Student: The target is a CopG family transcriptional regulator from Bacillaceae, possibly one domain of it: MIEGKGLGGKRVHRVNVSLTNKQAFKLNRLGTACNMKPTTLAAVLIEKGLNDDRLVSELQKEYCTEKAYRVIVVNNSGELNYVLSGREDIT

The starting design is a 68-residue minibinder: DESDVLLIHIFPIEKDGKIRYRVNVHYDEDSNISKRELYRIARRVLRELGIDPSTASIKLVPEKDKNQ

Computed backbone of the complex, before any changes:
């Protein structure tokens, strides 16, 4: 479900993520330094990552195997949108 | 193909009470993609975002396949 569209950007979805001990340790330590609960910091990190055109491009270059599902990254005044590749010759 | 488009950067500009757009299409300079195809992709993307392509000035920006 696409978060934020028509809902004003509210957090209405949860994603279950299993973290390694090292990841949990970093999240807790950085959260404390930032005066954030680990869950809040995690959401901040996801938001920053999803709005980082360089990171998103690298992820697709590294992990995208099906061109039909690739997104075109559109930077609109610092806000990223992901537009699906609409290739009709991919069935 | 559309994988040769690296990034589309949209700059809204307000002029005379109307919103216009400057649009930079960053593409892989080593690809065989035509300029016509680059414009087609850009216009399709603009329409998907609710932007009338006639309000956009599209500039093609070649890049060496380096993530920036």
């Amino acid at each position: 479900m696409i978060e934020g569209k028509g809902l004003g950007g509210k957090r209405v979805h949860r994603v279950n993520v299993s973290l390694t001990n090292k990841q949990a340790f970093k999240l807790n330590r950085l959260g404390t330094a930032c005066n954030m609960k680990p869950t809040t910091l995690a959401a901040v990190l996801i938001e920053k990552g999803l709005n980082d055109d360089r990171l998103v491009s690298e992820l697709q270059k590294e992990y995208c195997t099906e061109k039909a599902y690739r997104v075109i990254v559109v930077n609109n005044s610092g806000e990223l949108n992901y537009v699906l590749s609409g290739r009709e010759d991919i069935t | 193909d559309e994988s040769d488009v690296l990034l589309i950067h949209i700059f809204p500009i307000e002029k005379d009470g109307k919103i216009r757009y400057r649009v930079n299409v960053h593409y892989d300079e080593d690809s065989n993609i035509s300029k016509r195809e680059l414009y087609r992709i850009a216009r399709r993307v603009l329409r998907e975002l609710g932007i009338d392509p006639s309000t956009a000035s599209i500039k093609l920006v070649p890049e060496k396949d380096k993530n920036q």

Where do they meet?

Tutor: The structures and binding effects here all come from computation, with nothing measured. The binder's first strand pairs with a target strand, binder Ile8 and Ile10 making backbone hydrogen bonds to target Val73, Asn75 and Ser77. From the binder's helix, Val45 and Leu49 cover target Ile72, Val74 and Val83. The binder's N-terminal loop lies by target Lys67 and Arg70.

Student: With that design as the incumbent, what does H9N+K66I do?

Tutor: Predicted binding is about the same, so the incumbent stays. In the binder's first strand, His9 rests against target Asn75, which the smaller Asn9 only grazes. Binder loop position 66 has no lasting target contact as either lysine or isoleucine.

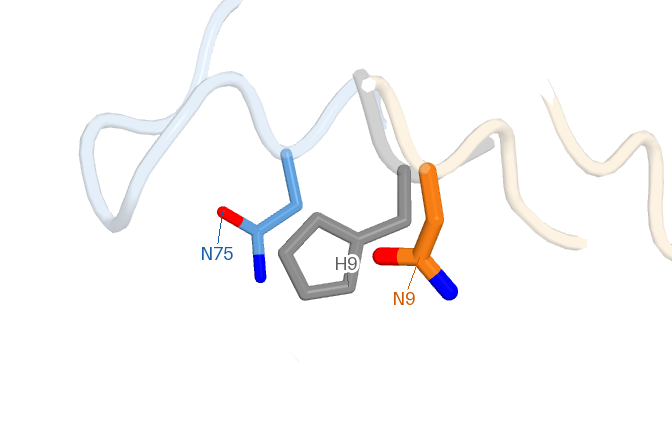
H9N beside target Asn75, with the old side chain gray, the new one orange and target residues blue. In every panel, a dashed line is a polar contact in that particular model; the description keeps to bonds found in a majority of the models.

Student: What about S3D+R44G?

Tutor: This mutant is expected to hurt binding and is dropped. In the incumbent, loop residue Ser3 touches target Arg70, and helix residue Arg44 hydrogen-bonds to the backbone of target Leu84. Glycine removes that side chain and may loosen the helix, but the mutant cannot be placed reliably, and either change could be responsible.

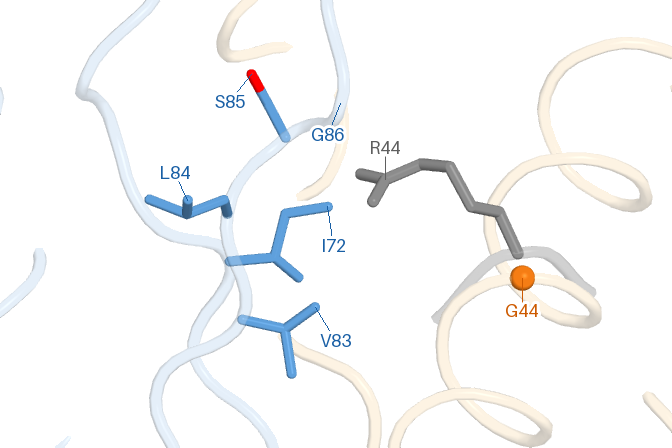
R44G near target Val83, Leu84 and Ser85.

Student: And L49F by itself?

Tutor: The modelled interaction holds level, and the change is not kept. On the binder's helix, Phe49 covers target Val74, Asn81 and Val83, just as leucine does. The N-terminal loop trades some contacts for others, with no apparent net benefit.

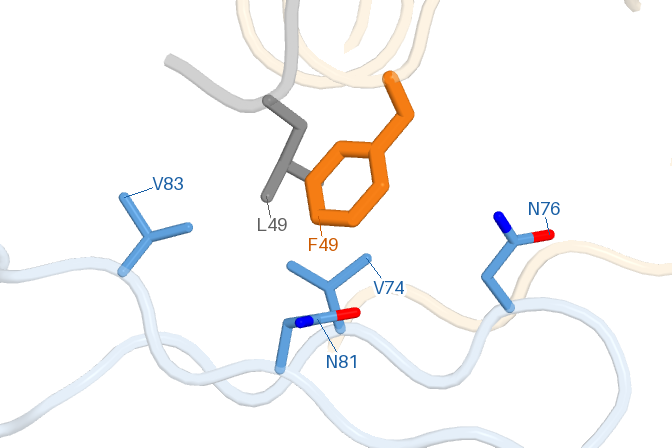
L49F with target Val74, Asn76, Asn81 and Val83.

Student: How does H9T+R44N fare?

Tutor: It is predicted to weaken binding, so the incumbent stands. It replaces the histidine against target Asn75 and the arginine reaching target Leu84. Asparagine may be too short for arginine's backbone bond, though the mutant's position is too uncertain to tell.

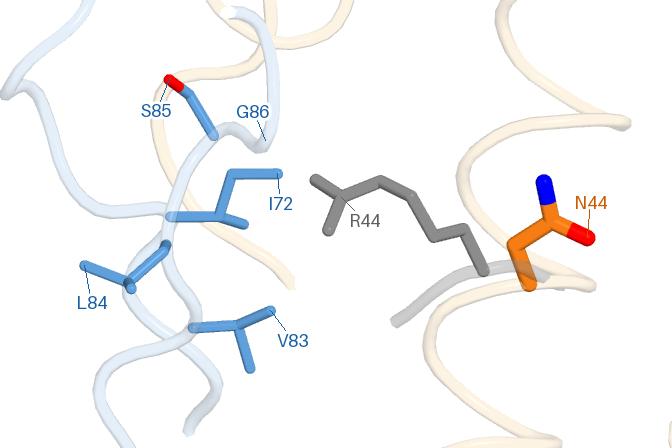
R44N near target Val83, Leu84 and Ser85.

Student: What happens with L7M+V45L?

Tutor: The modelled interaction gets weaker, and both changes are discarded. The incumbent's strand residue Leu7 lies against target Asp53 and Val73, and its helix residue Val45 against target Ile72 and Val83. Both replacements remain hydrophobic, so shape may matter, but there is no dependable structure to confirm it.

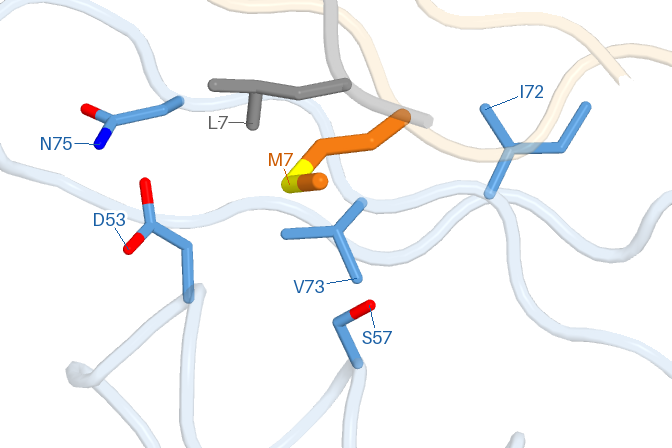
L7M with target Asp53, Ser57 and Val73.

Student: And H9N+R20H?

Tutor: No real difference in binding is expected, and the incumbent remains. Binder Asn9 now hydrogen-bonds to target Asn75, while binder Ser3 loses touch with target Arg70. Position 20, in the binder's second strand, makes no consistent target contact either way.

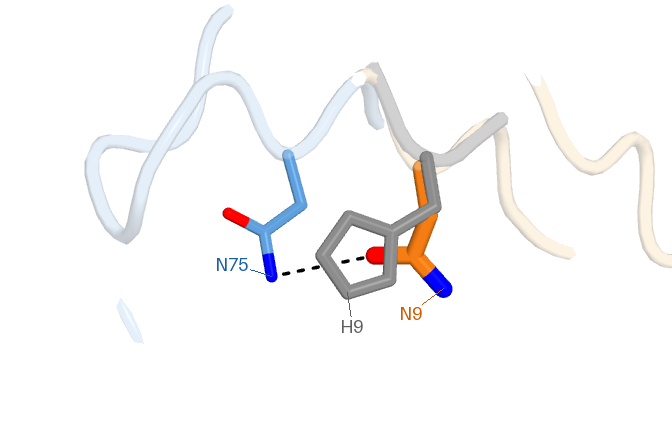
H9N next to target Asn75.

Student: What does D1S+V5Y+L49F do?

Tutor: It is predicted to strengthen binding and becomes the incumbent. The binder shifts, and its Ser1 gives up aspartate's salt bridge to target Lys67. Loop residue Tyr5 exchanges valine's backbone bond to target Arg70 for a hydrogen bond to target Asp53 and packing against Ser57, roles that suit a hydroxyl-bearing ring. Binder Phe49 also reaches target Asn76. Since L49F alone is neutral, the loop changes probably contribute, perhaps together with it.

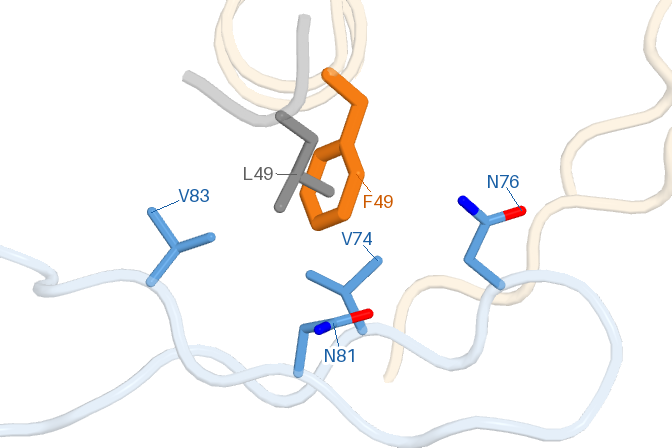
L49F among target Val74, Asn76, Asn81 and Val83.

Student: From there, what about D4Y+H9N?

Tutor: The pair is expected to help, and both carry forward. Binder loop residue Asp4 has no settled partner, whereas Tyr4 lies against target Arg70 and makes a backbone hydrogen bond to target Ser57. Binder Asn9 hydrogen-bonds to target Asn75, and binder Leu6 extends the strand pairing at target Val73. The earlier neutral mutants containing H9N point toward tyrosine as the cause, without isolating it.

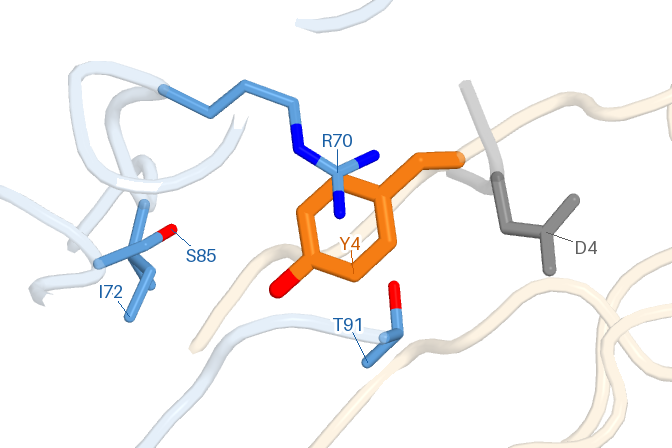
D4Y with target Arg70, Ile72 and Ser85.

Student: What is the effect of I10H?

Tutor: The modelled interaction gets much weaker, so Ile10 stays. This binder strand residue nestles against target Val74 and Asn76 and pairs with the backbones of Asn75 and Ser77. Histidine loses the Val74 contact and the Ser77 bond, and binder Ile8 also leaves Val74. A polar ring seems a poor substitute for a branched hydrocarbon beside that valine.

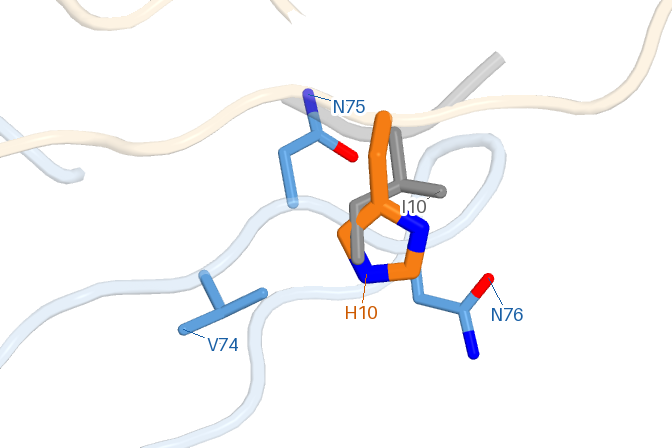
I10H beside target Val74, Asn75 and Asn76.

Student: And Y4D+I33N+E63W?

Tutor: That combination is predicted to weaken binding and is set aside. Binder Asp4 forms a salt bridge with target Arg70 but loses the bond to Ser57. Binder loop residue Ile33 touches target Thr91, while Asn33 merely brushes Asp89. In the binder's third strand, Trp63 forfeits glutamate's salt bridge with target Arg54. Any of these losses could matter.

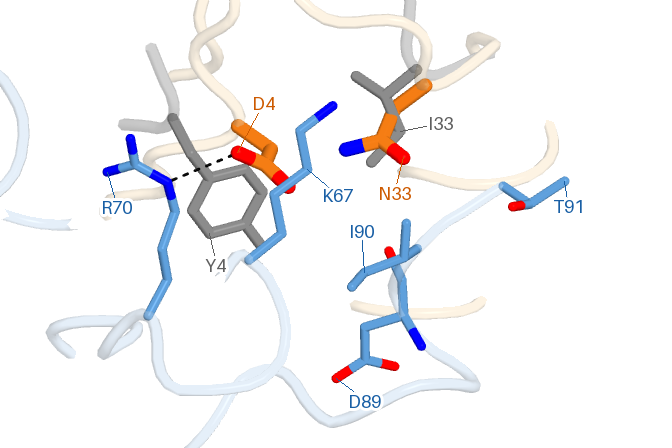
Y4D+I33N near target Arg70, Asp89 and Thr91, with the old binder overlaid on the new pose.

Student: How about I8S?

Tutor: It is expected to hurt badly, and the incumbent is retained. Binder Ile8 sits in the middle of the paired strand, its side chain against target Ile72 and its backbone bonded to Val73 and Asn75. With serine, no trustworthy arrangement emerges. Serine has the same backbone groups, so the likely loss is isoleucine's hydrophobic bulk and preference for strands.

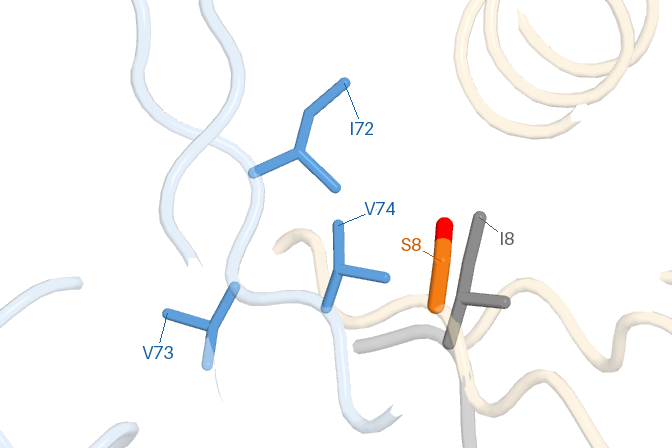
I8S with target Ile72, Val73 and Val74.

Student: How about S3F?

Tutor: The modelled interaction gets much stronger, making this the incumbent. Binder Ser3 has no stable contact at this stage, but Phe3 leans on target Arg70 and makes a backbone hydrogen bond to it. Binder Ser1 also gains hydrogen bonds to target Arg70 and Glu88. Aromatic rings pack well against arginine, which may settle the whole N-terminal loop.

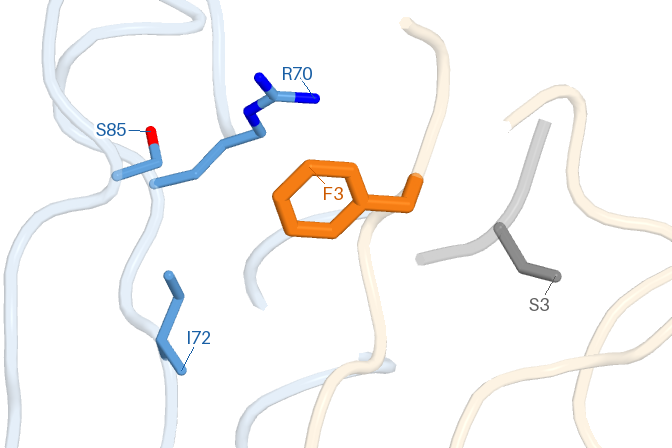
S3F near target Arg70, Ile72 and Ser85, with the old binder overlaid on the new pose.

Student: What does F3D+R40Y+R44N do?

Tutor: It is predicted to weaken binding sharply and is not kept. Binder Asp3 forms a salt bridge with target Arg70, but the binder shifts and its Ser1 loses its hydrogen bonds. On the helix, Arg40 skims target Glu88 and Arg44 bonds to the backbone of target Ser85; neither replacement holds a contact. The new charge pair apparently cannot offset the combined losses.

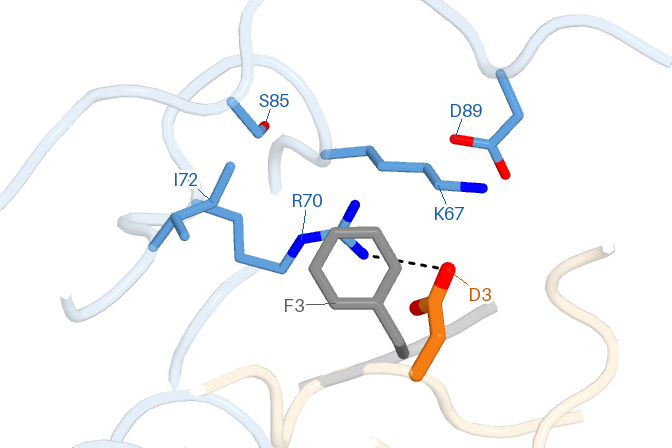
F3D with target Lys67, Arg70 and Ile72.

Student: And Y4H+K66I?

Tutor: Expected binding hardly moves, so the incumbent stays. Binder His4 preserves the backbone bonds that Tyr4 now makes to target Ser57 and Gln60, and its packing against Gln60 and Lys61, but not against Cys64 and Arg70. Binder Ile66 lightly touches target Arg54 and Ser57. Elsewhere, binder Asp28 loses a salt bridge to Arg54, perhaps balanced by new contacts from binder Phe3 and Asn67.

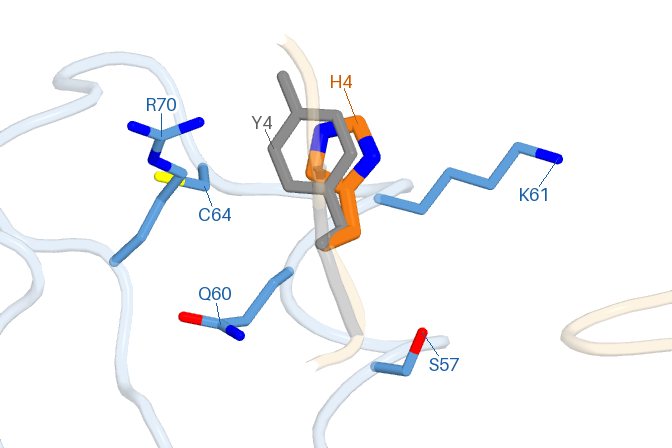
Y4H among target Ser57, Gln60, Lys61, Cys64 and Arg70.

Student: What happens with L6V+D28L+R44K?

Tutor: Much weaker binding is predicted, and none of these carries forward. Binder Val6 still touches target Ile72 but loses its backbone pairing with Val73. In the binder's second strand, Leu28 cannot form aspartate's salt bridge with target Arg54. Binder Lys44 bonds to the backbone of target Leu84 instead of Ser85, and binder Ser1 loses its bonds. The blame cannot be assigned to one change.

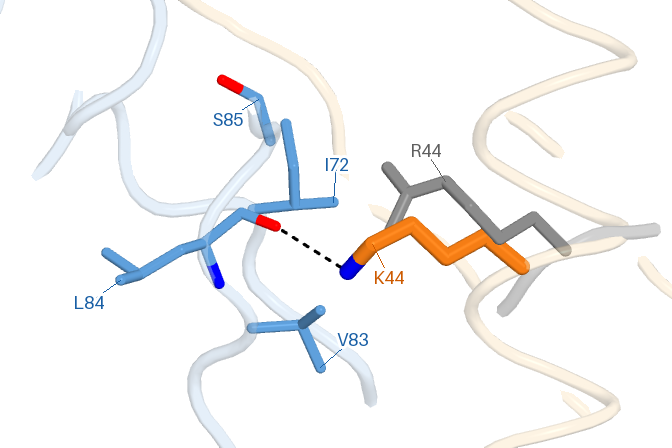
R44K near target Val83, Leu84 and Ser85.

Student: What about S1Y+E37H+K66Y?

Tutor: This mutant is expected to hurt, leaving the incumbent in place. Binder Tyr1 trades serine's bonds to target Arg70 and Glu88 for contacts with Asp89, Ile90 and Thr91. On the helix, His37 removes a negative charge near target Glu88 and touches Asp89. Binder Tyr66 meets target Arg54, which loses its salt bridge to binder Asp28. The added packing may be worth less than the lost polar bonds.

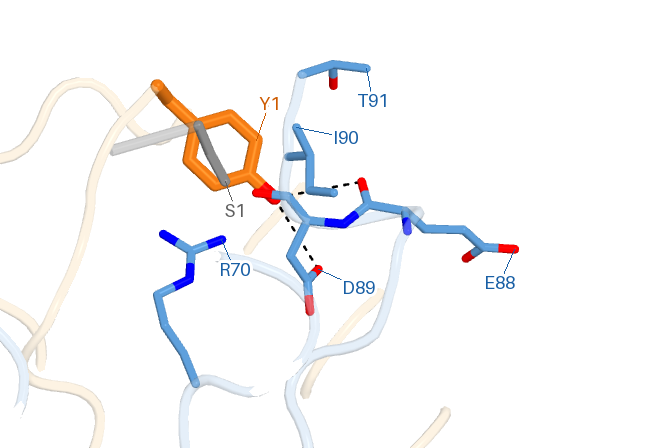
S1Y with target Arg70, Glu88, Asp89, Ile90 and Thr91.

Student: And E2D?

Tutor: The modelled interaction is essentially unchanged, so Glu2 stays. Either acid at this binder loop position forms a salt bridge with target Lys67, suggesting that side-chain length matters little here.

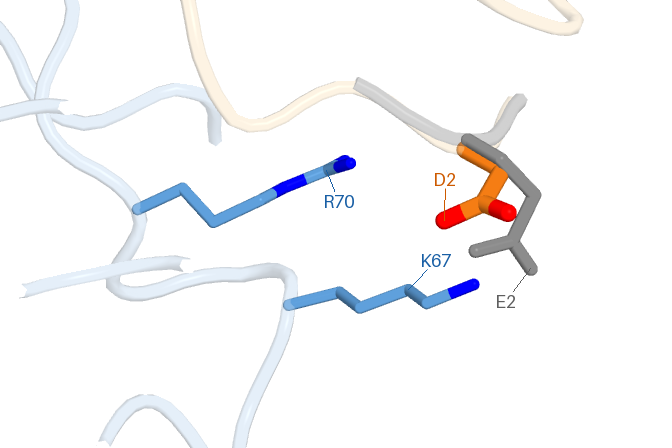
E2D beside target Lys67 and Arg70.

Student: Which design is best overall?

Tutor: The incumbent, carrying D1S+S3F+D4Y+V5Y+H9N+L49F, is predicted to bind far more strongly than the start, with a confidently modelled interface: SEFYYLLINIFPIEKDGKIRYRVNVHYDEDSNISKRELYRIARRVLREFGIDPSTASIKLVPEKDKNQ

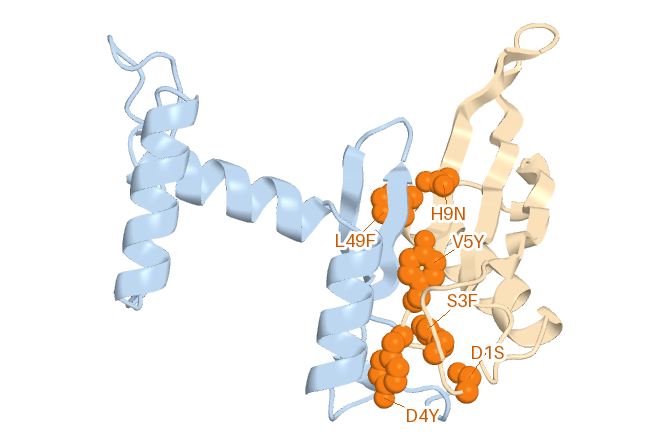
The final complex, with the target pale blue, the binder pale orange and side chains that differ from the start as orange spheres.

Student: So what does this target want from a binder?

Tutor: The predictions favor a strand, binder positions 6 to 10, paired with the target backbone from Val73 to Ser77. Branched hydrophobic side chains at 8 and 10 meet target Ile72 and Val74. Alongside, the helix covers target Val74 and Val83 with Val45 and a large hydrophobic residue at 49.

They also favor aromatic residues in the N-terminal loop. The clearest case is binder Phe3 against target Arg70. Tyr4, by target Gln60 and Lys61, and Tyr5, by target Asp53 and Ser57, arrive with other changes, and histidine appears tolerated at 4. Binder Ser1 bonding to target Glu88 and an acid at 2 facing target Lys67 complete that loop.

The predictions argue most directly against serine at 8 and histidine at 10. Mutants replacing the ring at 3 or 4 with aspartate also fare worse despite a salt bridge, as does every mutant replacing binder Arg44. Those all include other changes, so the case is less certain, but it favors keeping the rings and an arginine that reaches the target backbone.